Target, the RNAP delta factor of a Syntrophomonadaceae bacterium (possibly one domain of it): MQMGKKSEADWAYTIIEEKNGPVFVRDLIDEIIKRMNKSNDPKTSASIYTRINIDNRLVHIGEGYWVLRDK

Starting antibody Fv: VH: EVKLVESGGGLVQPGGSLKLSCAASGITFSSYWMSWVRQTPEKRLEWVAYISPDGSEKYYPDTVKGRFTISRDNAKNSLYLQMSSLRSEDTAMYYCARNSTKNRPGGFMDVWGAGTTVTVSS VL: DIQMTQSPSSLSASLGGKVTITCKASQDIVFALAWYQHKPGKGPRLLIQYAFSSGPDIPSRFTGSGSGRDYSFSISNLEPEDIAIYYCLQFLSSPTFGGGTQLEIK

The two are predicted to dock like this:
């Protein structure tokens, strides 16, 4: 049995999908840390932000809010 | 090596127009958000415009909205800034810059040209 | 819009020393902060991204820190080539730069 392991960007996608609307990046990062049981420190948070920023499924619509590309 | 080269700066009277160009090489130009940023004589840096990879989204601060138009020609690896109704406060060194991400407006600029000078003077 | 207050506006330090520059945002910018070096006749050079991460080929003596509204940038083991103006940039929203810090080395 193989369980797919979600990346930070996979979790970002899931979290935004669950909210069904724009998510502020601080809330997004904090929820990713919680769901992945990561250390809650500035470097970890900044690293997650970098990974959100490069994922083509995620779109920044301004003022730090993120949505899914094509919903 | 990524390289951005601005041109088209010069001296212009208030109310005049000027078009800046930026030639890009060493990158997949059509994949990146691109920017214009200016440095005033007082050494302040100010964002002027962003444009999406396909050119369909354009963003400006209120200080230039309605007077400046950013555009791009991906076949020529070129970025443009059409400036009109120029004012003395538009006097600056104008930089072409590549944005760090492909999926968002704004972001930070990771590659910059050396700039081209625009002087608006009576 | 988000205001960035950068301090100090100028500073002077000795070769081999260390300096620290600060930027304070008018609201939480969530690590959306970059630091740039700017020398005459050249474009700005990215040093630090996402408050902590070095840009490409940037020496480790350039470091960033902070969170929330309060961010710092330090240069250790100062070299003559470090004479420049340094700027922070917030990129959480419509980007705004700090007012700059002119570094002199004596």
């Amino acid at each position: 049995m193989q369980m797919g392991k979600k990346s930070e960007a996979d979790w970002a996608y899931t979290i935004i999908e669950e909210k069904n609307g724009p998510v502020f990046v601080r809330d997004l990062i904090d929820e990713i840390i919680k769901r992945m049981n990561k250390s809650n420190d500035p470097k970890t948070s900044a690293s997650i932000y970098t990974r959100i920023n490069i994922d083509n499924r995620l779109v920044h619509i301004g003022e730090g809010y993120w949505v899914l590309r094509d919903k | 090596e990524v390289k951005l080269v601005e041109s088209g700066g010069g001296l212009v009277q208030p109310g005049g127009s000027l078009k800046l160009s930026c030639a890009a090489s060493g990158i997949t130009f059509s994949s990146y958000w691109m920017s214009w940023v200016r440095q005033t004589p007082e050494k302040r840096l100010e964002w002027v415009a962003y444009i999406s990879p396909d050119g369909s989204e354009k963003y400006y601060p209120d200080t230039v909205k309605g007077r400046f138009t950013i555009s791009r020609d991906n076949a020529k690896n070129s970025l443009y800034l059409q400036m009109s109704s120029l004012r003395s406060e538009d006097t600056a060194m104008y930089y072409c810059a590549r944005n760090s991400t492909k999926n968002r407006p704004g972001g930070f600029m990771d590659v910059w040209g050396a700039g081209t000078t625009v002087t608006v003077s009576s | 819009d988000i205001q960035m207050t950068q301090s100090p506006s100028s500073l002077s330090a000795s070769l081999g020393g260390k300096v620290t520059i600060t930027c304070k945002a008018s609201q939480d910018i969530v690590f959306a902060l970059a630091w740039y070096q700017h020398k005459p006749g050249k474009g700005p050079r990215l040093l630090i991204q996402y408050a902590f991460s070095s840009g490409p080929d940037i020496p480790s003596r350039f470091t960033g820190s902070g969170s929330g509204r309060d961010y710092s940038f330090s240069i250790s083991n100062l070299e003559p080539e470090d004479i420049a103006i340094y700027y922070c940039l917030q990129f959480l929203s419509s980007p705004t730069f700090g007012g700059g810090t002119q570094l002199e080395i004596k």

Antibody residues are marked HC (heavy chain) or LC (light chain), and unmarked residues belong to the target. Numbering is sequential along each chain and follows no antibody scheme. All structures were modelled and all binding outcomes were predicted from them, with nothing measured.

The site combined a helical surface, including Val25, Arg26 and residues from Pro42 to Ile54, with strands and loops around His60 and Trp66. In the starting model, LC Val30, LC Phe31, LC Tyr50 and LC Phe52 covered the helices, LC Asp28 paired with Arg26, and LC Leu92 met Gly64. CDR-H3 lay against Asn53, His60 and their neighbours. Each round applied mutations to the best design so far, called the working design.

## Round 1: LC F52I

With LC F52I, computed binding went down. The CDR-L2 phenylalanine had rested on Pro42, Lys43 and Ala46. Branched isoleucine may fit this helical patch less well than a flat ring, but the variant could not be placed reliably, and the mutation was dropped.

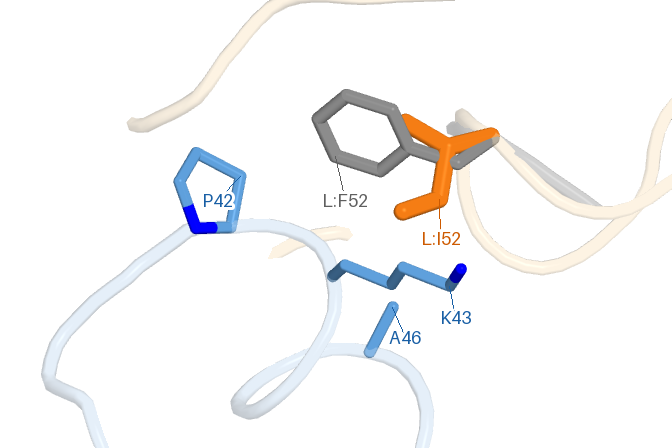
LC F52I beside Pro42, Lys43 and Ala46, with the old side chain gray, the new one orange and target residues blue. Only one of the repeated predictions is pictured each time, with dashes for its possible hydrogen bonds; only those that persist from model to model count as bonds in the text.

## Round 2: HC N103V, LC D28E, LC F52M

HC N103V, LC D28E and LC F52M together made the modelled interface deteriorate. HC Asn103 had hydrogen-bonded to the backbone of Asn53, Asp55 and Leu58, which a valine side chain cannot do. Glutamate lengthened the acid facing Arg26, and methionine replaced the ring on Pro42. No dependable pose emerged, and the effects could not be separated.

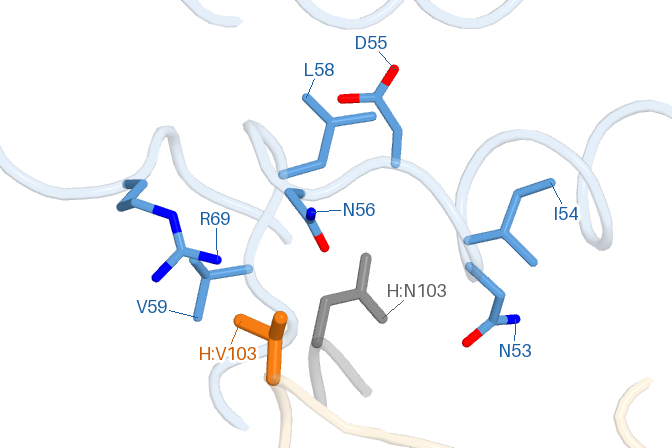
HC N103V with Asn53, Asp55, Asn56, Leu58 and Arg69.

## Round 3: LC F31G, Y50F, F52M

After LC F31G, Y50F and F52M, computed binding went down sharply, leaving the pose uncertain. Glycine removed the ring lying on Pro42, Ser45 and Ala46. LC Tyr50, which had hydrogen-bonded to Asn53, lost its hydroxyl, and LC Phe52 its ring. The combination probably stripped too much cover from one helix.

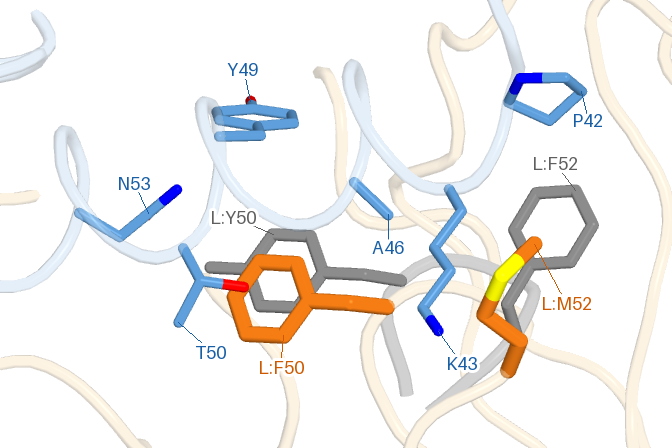
LC Y50F and F52M with Pro42, Ala46, Tyr49, Thr50 and Asn53.

## Round 4: LC F52E

LC F52E left computed binding essentially unchanged. The antibody adopted a different pose, in which glutamate touched Pro42 but not Lys43 or Ala46. Since isoleucine had fared worse, hydrophobicity alone did not seem to govern this position, and repositioning may have compensated for the missing ring. The starting sequence remained the working design.

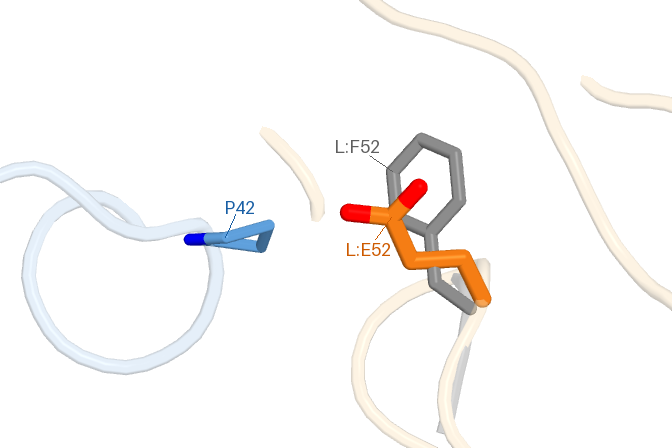
LC F52E beside Pro42, with the old binder laid onto the new pose.

## Round 5: LC V30F, A32V, F52D

Combining LC V30F, A32V and F52D caused the modelled interface to deteriorate severely. LC Val30 had nestled against Phe24, Val25 and Arg26, while LC Ala32 only grazed Tyr49. Enlarging both may have crowded CDR-L1, although no reliable pose confirmed this, and the aspartate replacing LC Phe52 may also have contributed.

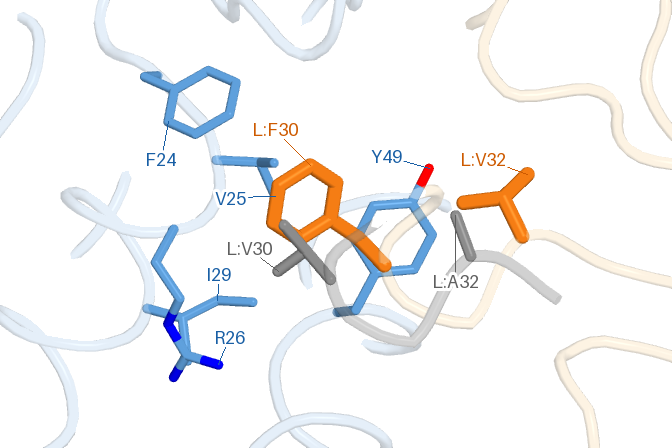
LC V30F and A32V with Phe24, Val25, Arg26, Ile29 and Tyr49.

## Round 6: LC D28N

On its own, LC D28N sent computed binding far down. The aspartate had formed a salt bridge with Arg26, and the variant found no convincing placement. Asparagine is nearly the same size but neutral, so the result suggested that the negative charge itself helped anchor CDR-L1.

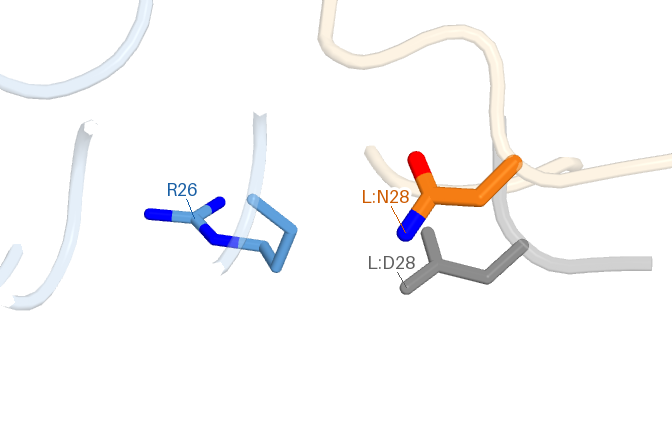
LC D28N beside Arg26.

## Round 7: LC D28N, F31Q, S93I

With LC D28N, F31Q and S93I, the modelled interface deteriorated greatly and the pose was unresolved. The charge facing Arg26 was again removed, and polar glutamine replaced the ring on Pro42, Ser45 and Ala46. LC Ser93 had only brushed Glu63. Given round 6, the lost salt bridge could have sufficed to explain the decline.

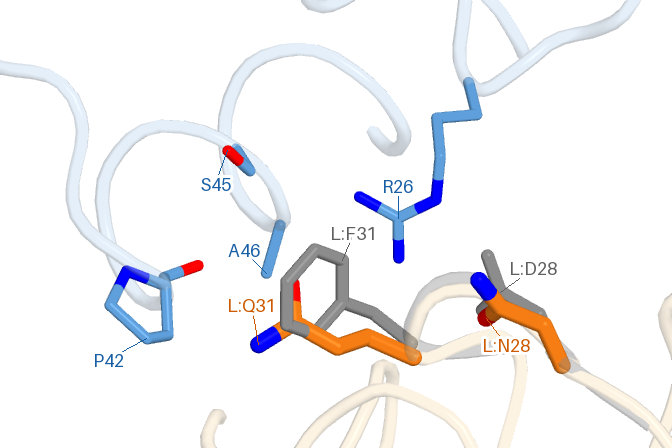
LC F31Q and D28N with Arg26, Pro42, Ser45 and Ala46, the variant laid onto the earlier design's pose.

## Round 8: HC R104L, LC L92W, LC S93G

HC R104L, LC L92W and LC S93G drove computed binding steeply down. HC Arg104 had hydrogen-bonded to Asn53 and His60 and lain against His60 and Trp66; leucine offers neither its reach nor its polar tip. Tryptophan added bulk where LC Leu92 met Gly64, and glycine may have loosened CDR-L3. No pose was trustworthy, and no single cause could be assigned.

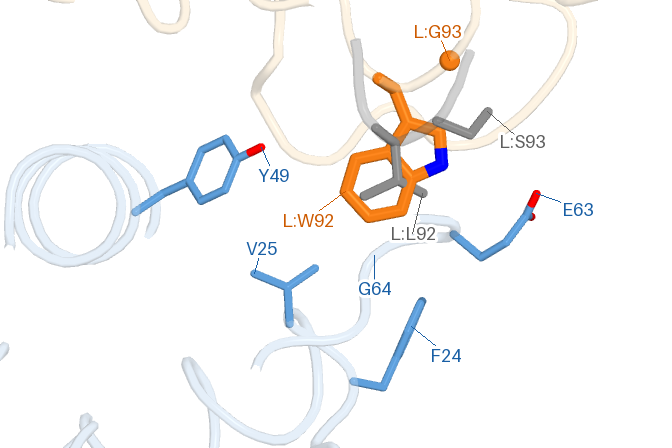
LC L92W and S93G with Phe24, Val25, Tyr49, Glu63 and Gly64.

## Round 9: LC Y50S, L92V, S93Y

Under LC Y50S, L92V and S93Y, the modelled interface deteriorated markedly, with no settled pose. Serine was probably too small to replace LC Tyr50 across Tyr49, Thr50 and Asn53. The hydrogen bond between LC Leu92 and Gly64 had involved only backbone atoms, but a branched valine beside a bulky tyrosine could have disturbed its geometry.

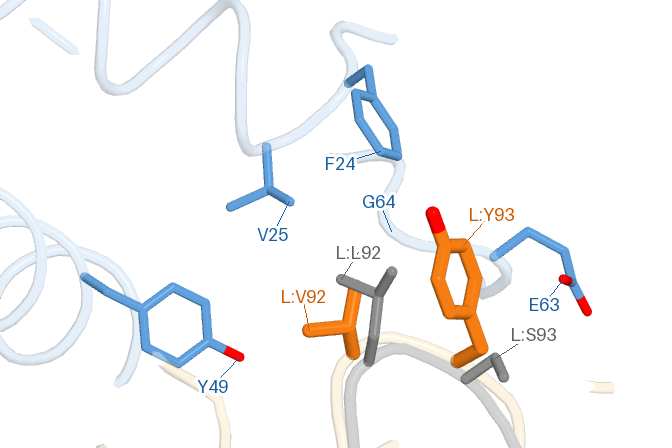
LC L92V and S93Y with Phe24, Val25, Tyr49, Glu63 and Gly64.

## Round 10: LC F31L

When LC F31L was tried alone, computed binding went down. Leucine kept the hydrophobic character of the ring that had covered Pro42, Ser45 and Ala46, yet its contacts could not be established. The position therefore appeared to depend on the size or flat shape of phenylalanine.

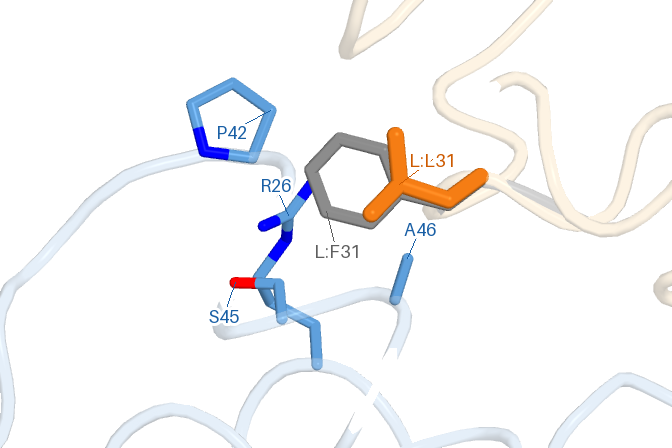
LC F31L with Arg26, Pro42, Ser45 and Ala46.

## Round 11: HC N103I, LC S93M, LC S94R

HC N103I, LC S93M and LC S94R brought a large deterioration of the modelled interface. Like valine, isoleucine could not reproduce the hydrogen bonds from HC Asn103 to the target backbone. Both serines had skimmed Glu63, and although arginine could in principle pair with that acid, no credible pose supported the idea.

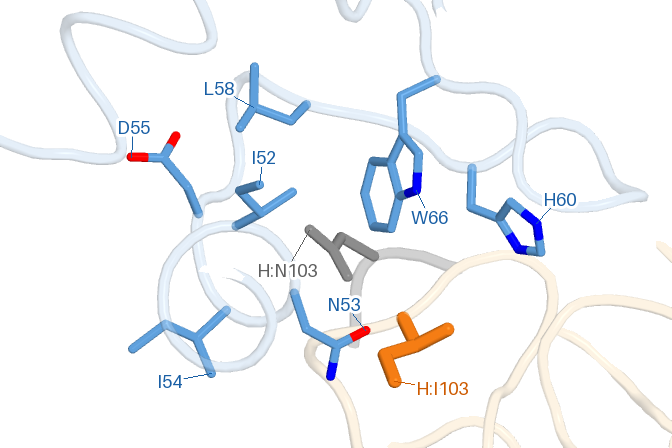
HC N103I with Asn53, Asp55, Leu58, His60 and Trp66, the variant laid onto the earlier design's pose.

## Round 12: LC Y50W, F52N, L92M

Following LC Y50W, F52N and L92M, computed binding went down. The mutations enlarged the ring facing Tyr49, Thr50 and Asn53, replaced the ring on Pro42 with a small amide, and put a more flexible side chain by Gly64. Any of these might have impaired the fit, but the new contacts were undetermined. The working design was still the starting sequence.

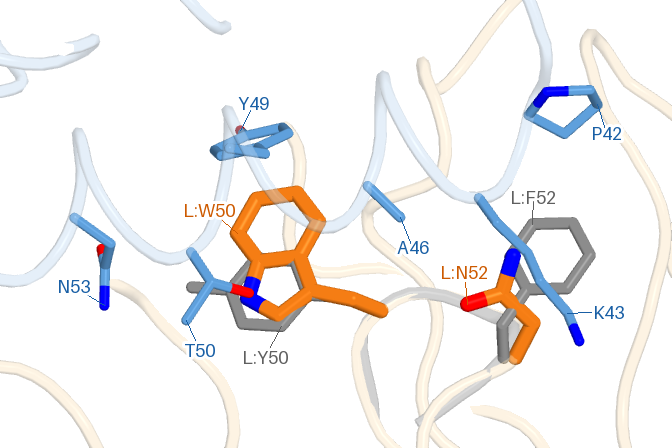
LC Y50W and F52N with Pro42, Ala46, Tyr49 and Asn53, the variant laid onto the earlier design's pose.

## Round 13: LC L33M

LC L33M improved the modelled interface and entered the working design. Neither leucine nor methionine at this CDR-L1 position made steady contact with the target. Elsewhere, LC Phe31 and LC Phe91 gained packing against Tyr49, while LC Tyr50 lost its hydrogen bond to Asn53. The effect was presumably indirect, with altered packing inside the light chain settling its rings around Tyr49.

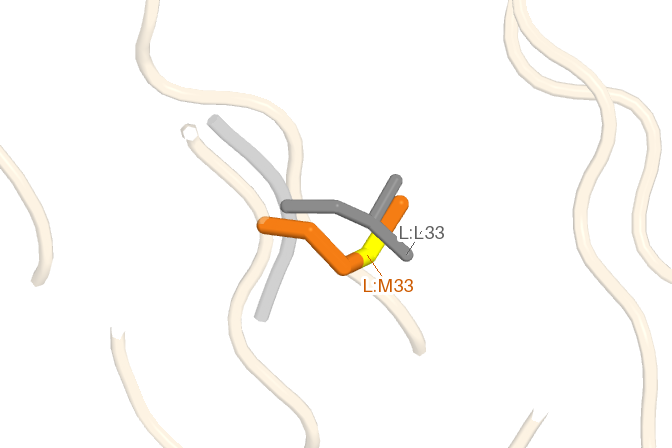
LC L33M, with no target residue near enough to be drawn.

## Round 14: HC P53S, E57K, N103Y

With HC P53S, E57K and N103Y, computed binding went up, and all three mutations were carried forward. HC Tyr103 exchanged the asparagine's hydrogen bonds to the target backbone for packing against Asn56 and Arg69, whose planar groups can suit an aromatic ring. Neither CDR-H2 position touched the target steadily, before or after.

Relative to the previous working design, packing was gained between HC Pro105 and Ile61, LC Phe31 and Ile29, and HC Arg104 and Trp66 (a contact also seen at the start). LC Ala32 lost touch with Tyr49. Tyrosine offered the most direct explanation for the improvement, but it was never tested alone.

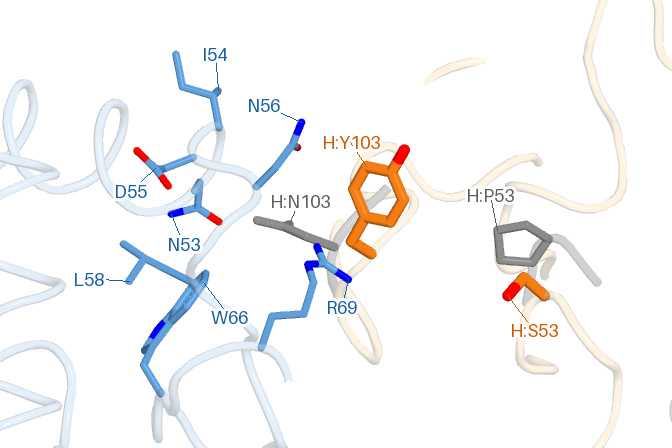
HC N103Y and P53S with Asn53, Asp55, Asn56, Leu58, Trp66 and Arg69.

## Round 15: HC Y103N, LC D28G, LC Y50F

The reversion HC Y103N, joined by LC D28G and LC Y50F, made the modelled interface deteriorate badly. It removed the ring on Asn56 and Arg69, while glycine eliminated the partner of Arg26 and LC Tyr50 lost its hydroxyl. The pose was unreliable, and because losing LC Asp28 had already proved costly, the result could not establish the value of HC Tyr103.

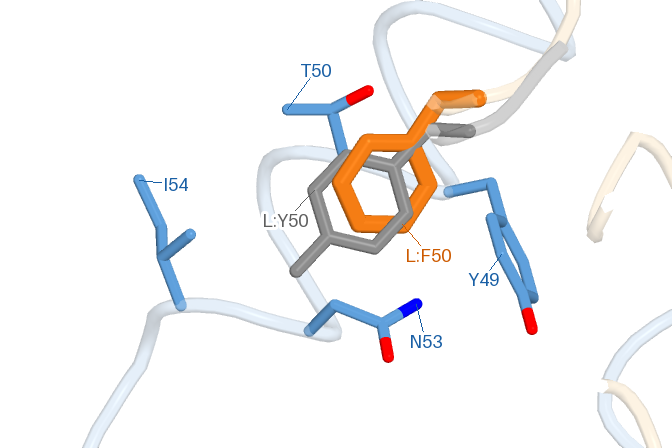
LC Y50F with Tyr49, Thr50, Asn53 and Ile54.

## Round 16: LC F31W

LC F31W took computed binding down by a wide margin and gave no clear pose. In the working design, LC Phe31 sat among Ile29, Pro42, Ser45, Ala46 and Tyr49, a pocket possibly too tight for tryptophan. Together with the earlier leucine result, this suggested a close match to phenylalanine.

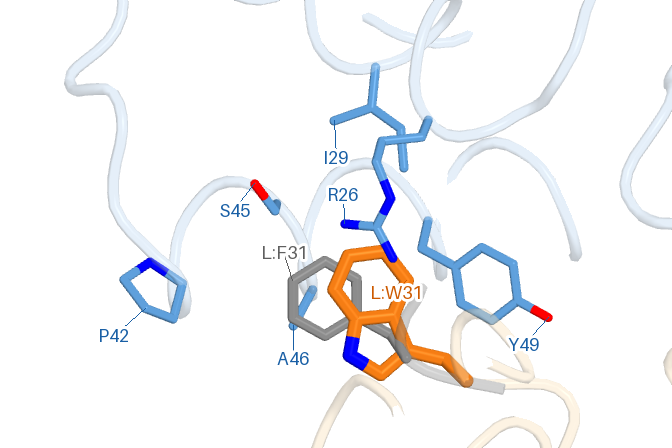
LC F31W with Ile29, Pro42, Ser45, Ala46 and Tyr49.

## Round 17: LC F31V, F52M, F91I

After LC F31V, F52M and F91I, the modelled interface deteriorated sharply, and the mutations were discarded. Non-aromatic side chains replaced LC Phe31 in its pocket, LC Phe52 on Pro42 and Ala46, and LC Phe91 on Tyr49. Lost ring packing was a plausible cause, although the variant could not be positioned with confidence.

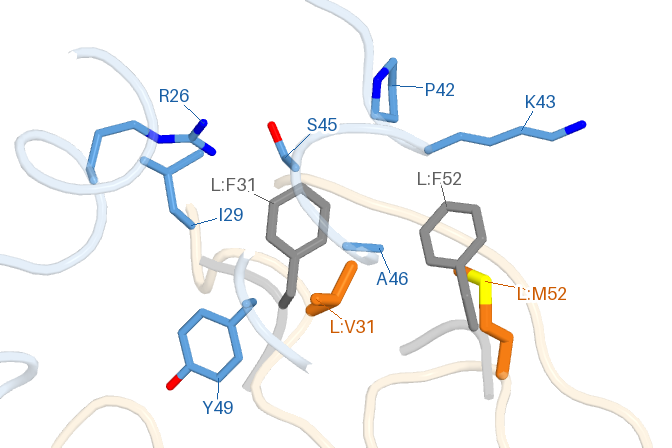
LC F31V and F52M with Ile29, Pro42, Ser45, Ala46 and Tyr49.

## The resulting design

The best design came from round 14 and carried LC L33M with HC P53S, E57K and N103Y: VH: EVKLVESGGGLVQPGGSLKLSCAASGITFSSYWMSWVRQTPEKRLEWVAYISSDGSKKYYPDTVKGRFTISRDNAKNSLYLQMSSLRSEDTAMYYCARNSTKYRPGGFMDVWGAGTTVTVSS VL: DIQMTQSPSSLSASLGGKVTITCKASQDIVFAMAWYQHKPGKGPRLLIQYAFSSGPDIPSRFTGSGSGRDYSFSISNLEPEDIAIYYCLQFLSSPTFGGGTQLEIK

Its computed binding was far above that of the starting design, and its interface was predicted with moderate confidence.

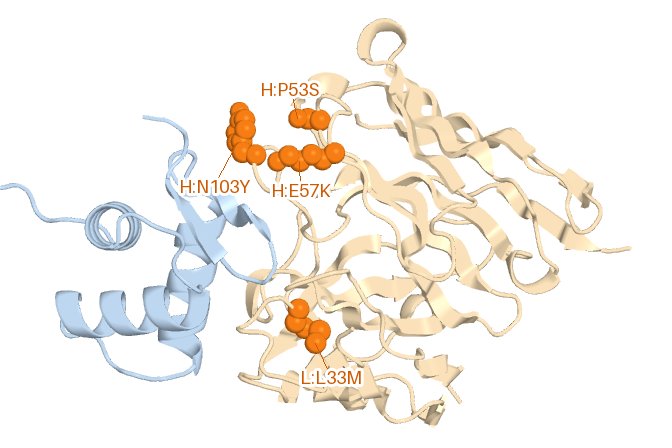
The whole final complex, with the target pale blue, the binder pale orange and side chains that differ from the start as orange spheres.

The predictions most clearly favored an aspartate at LC 28 to pair with Arg26, and a phenylalanine at LC 31 between Ile29 and the helix bearing Ala46 and Tyr49. LC Tyr50 and LC Phe91 added rings around Tyr49, with LC Met33 apparently helping indirectly. LC Val30 against Phe24 to Arg26 and LC Leu92 against Glu63 and Gly64 supplied aliphatic packing, though neither was varied alone. LC Phe52 and framework LC Ser67 met Pro42, and glutamate was tolerated at LC 52 in a different pose.

In CDR-H3, the favored design placed a tyrosine at HC 103 against Asn56 and Arg69, an arginine at HC 104 across Asn53, His60 and Trp66, and a proline at HC 105 on His60 and Ile61. The predictions argued against neutralizing LC 28, shrinking or enlarging LC Phe31, and placing isoleucine at LC 52. On the weaker evidence of combined mutations, they also disfavored branched aliphatic residues at HC 103 or HC 104, extra bulk at LC 30 and LC 32, and the removal of several light-chain rings at once.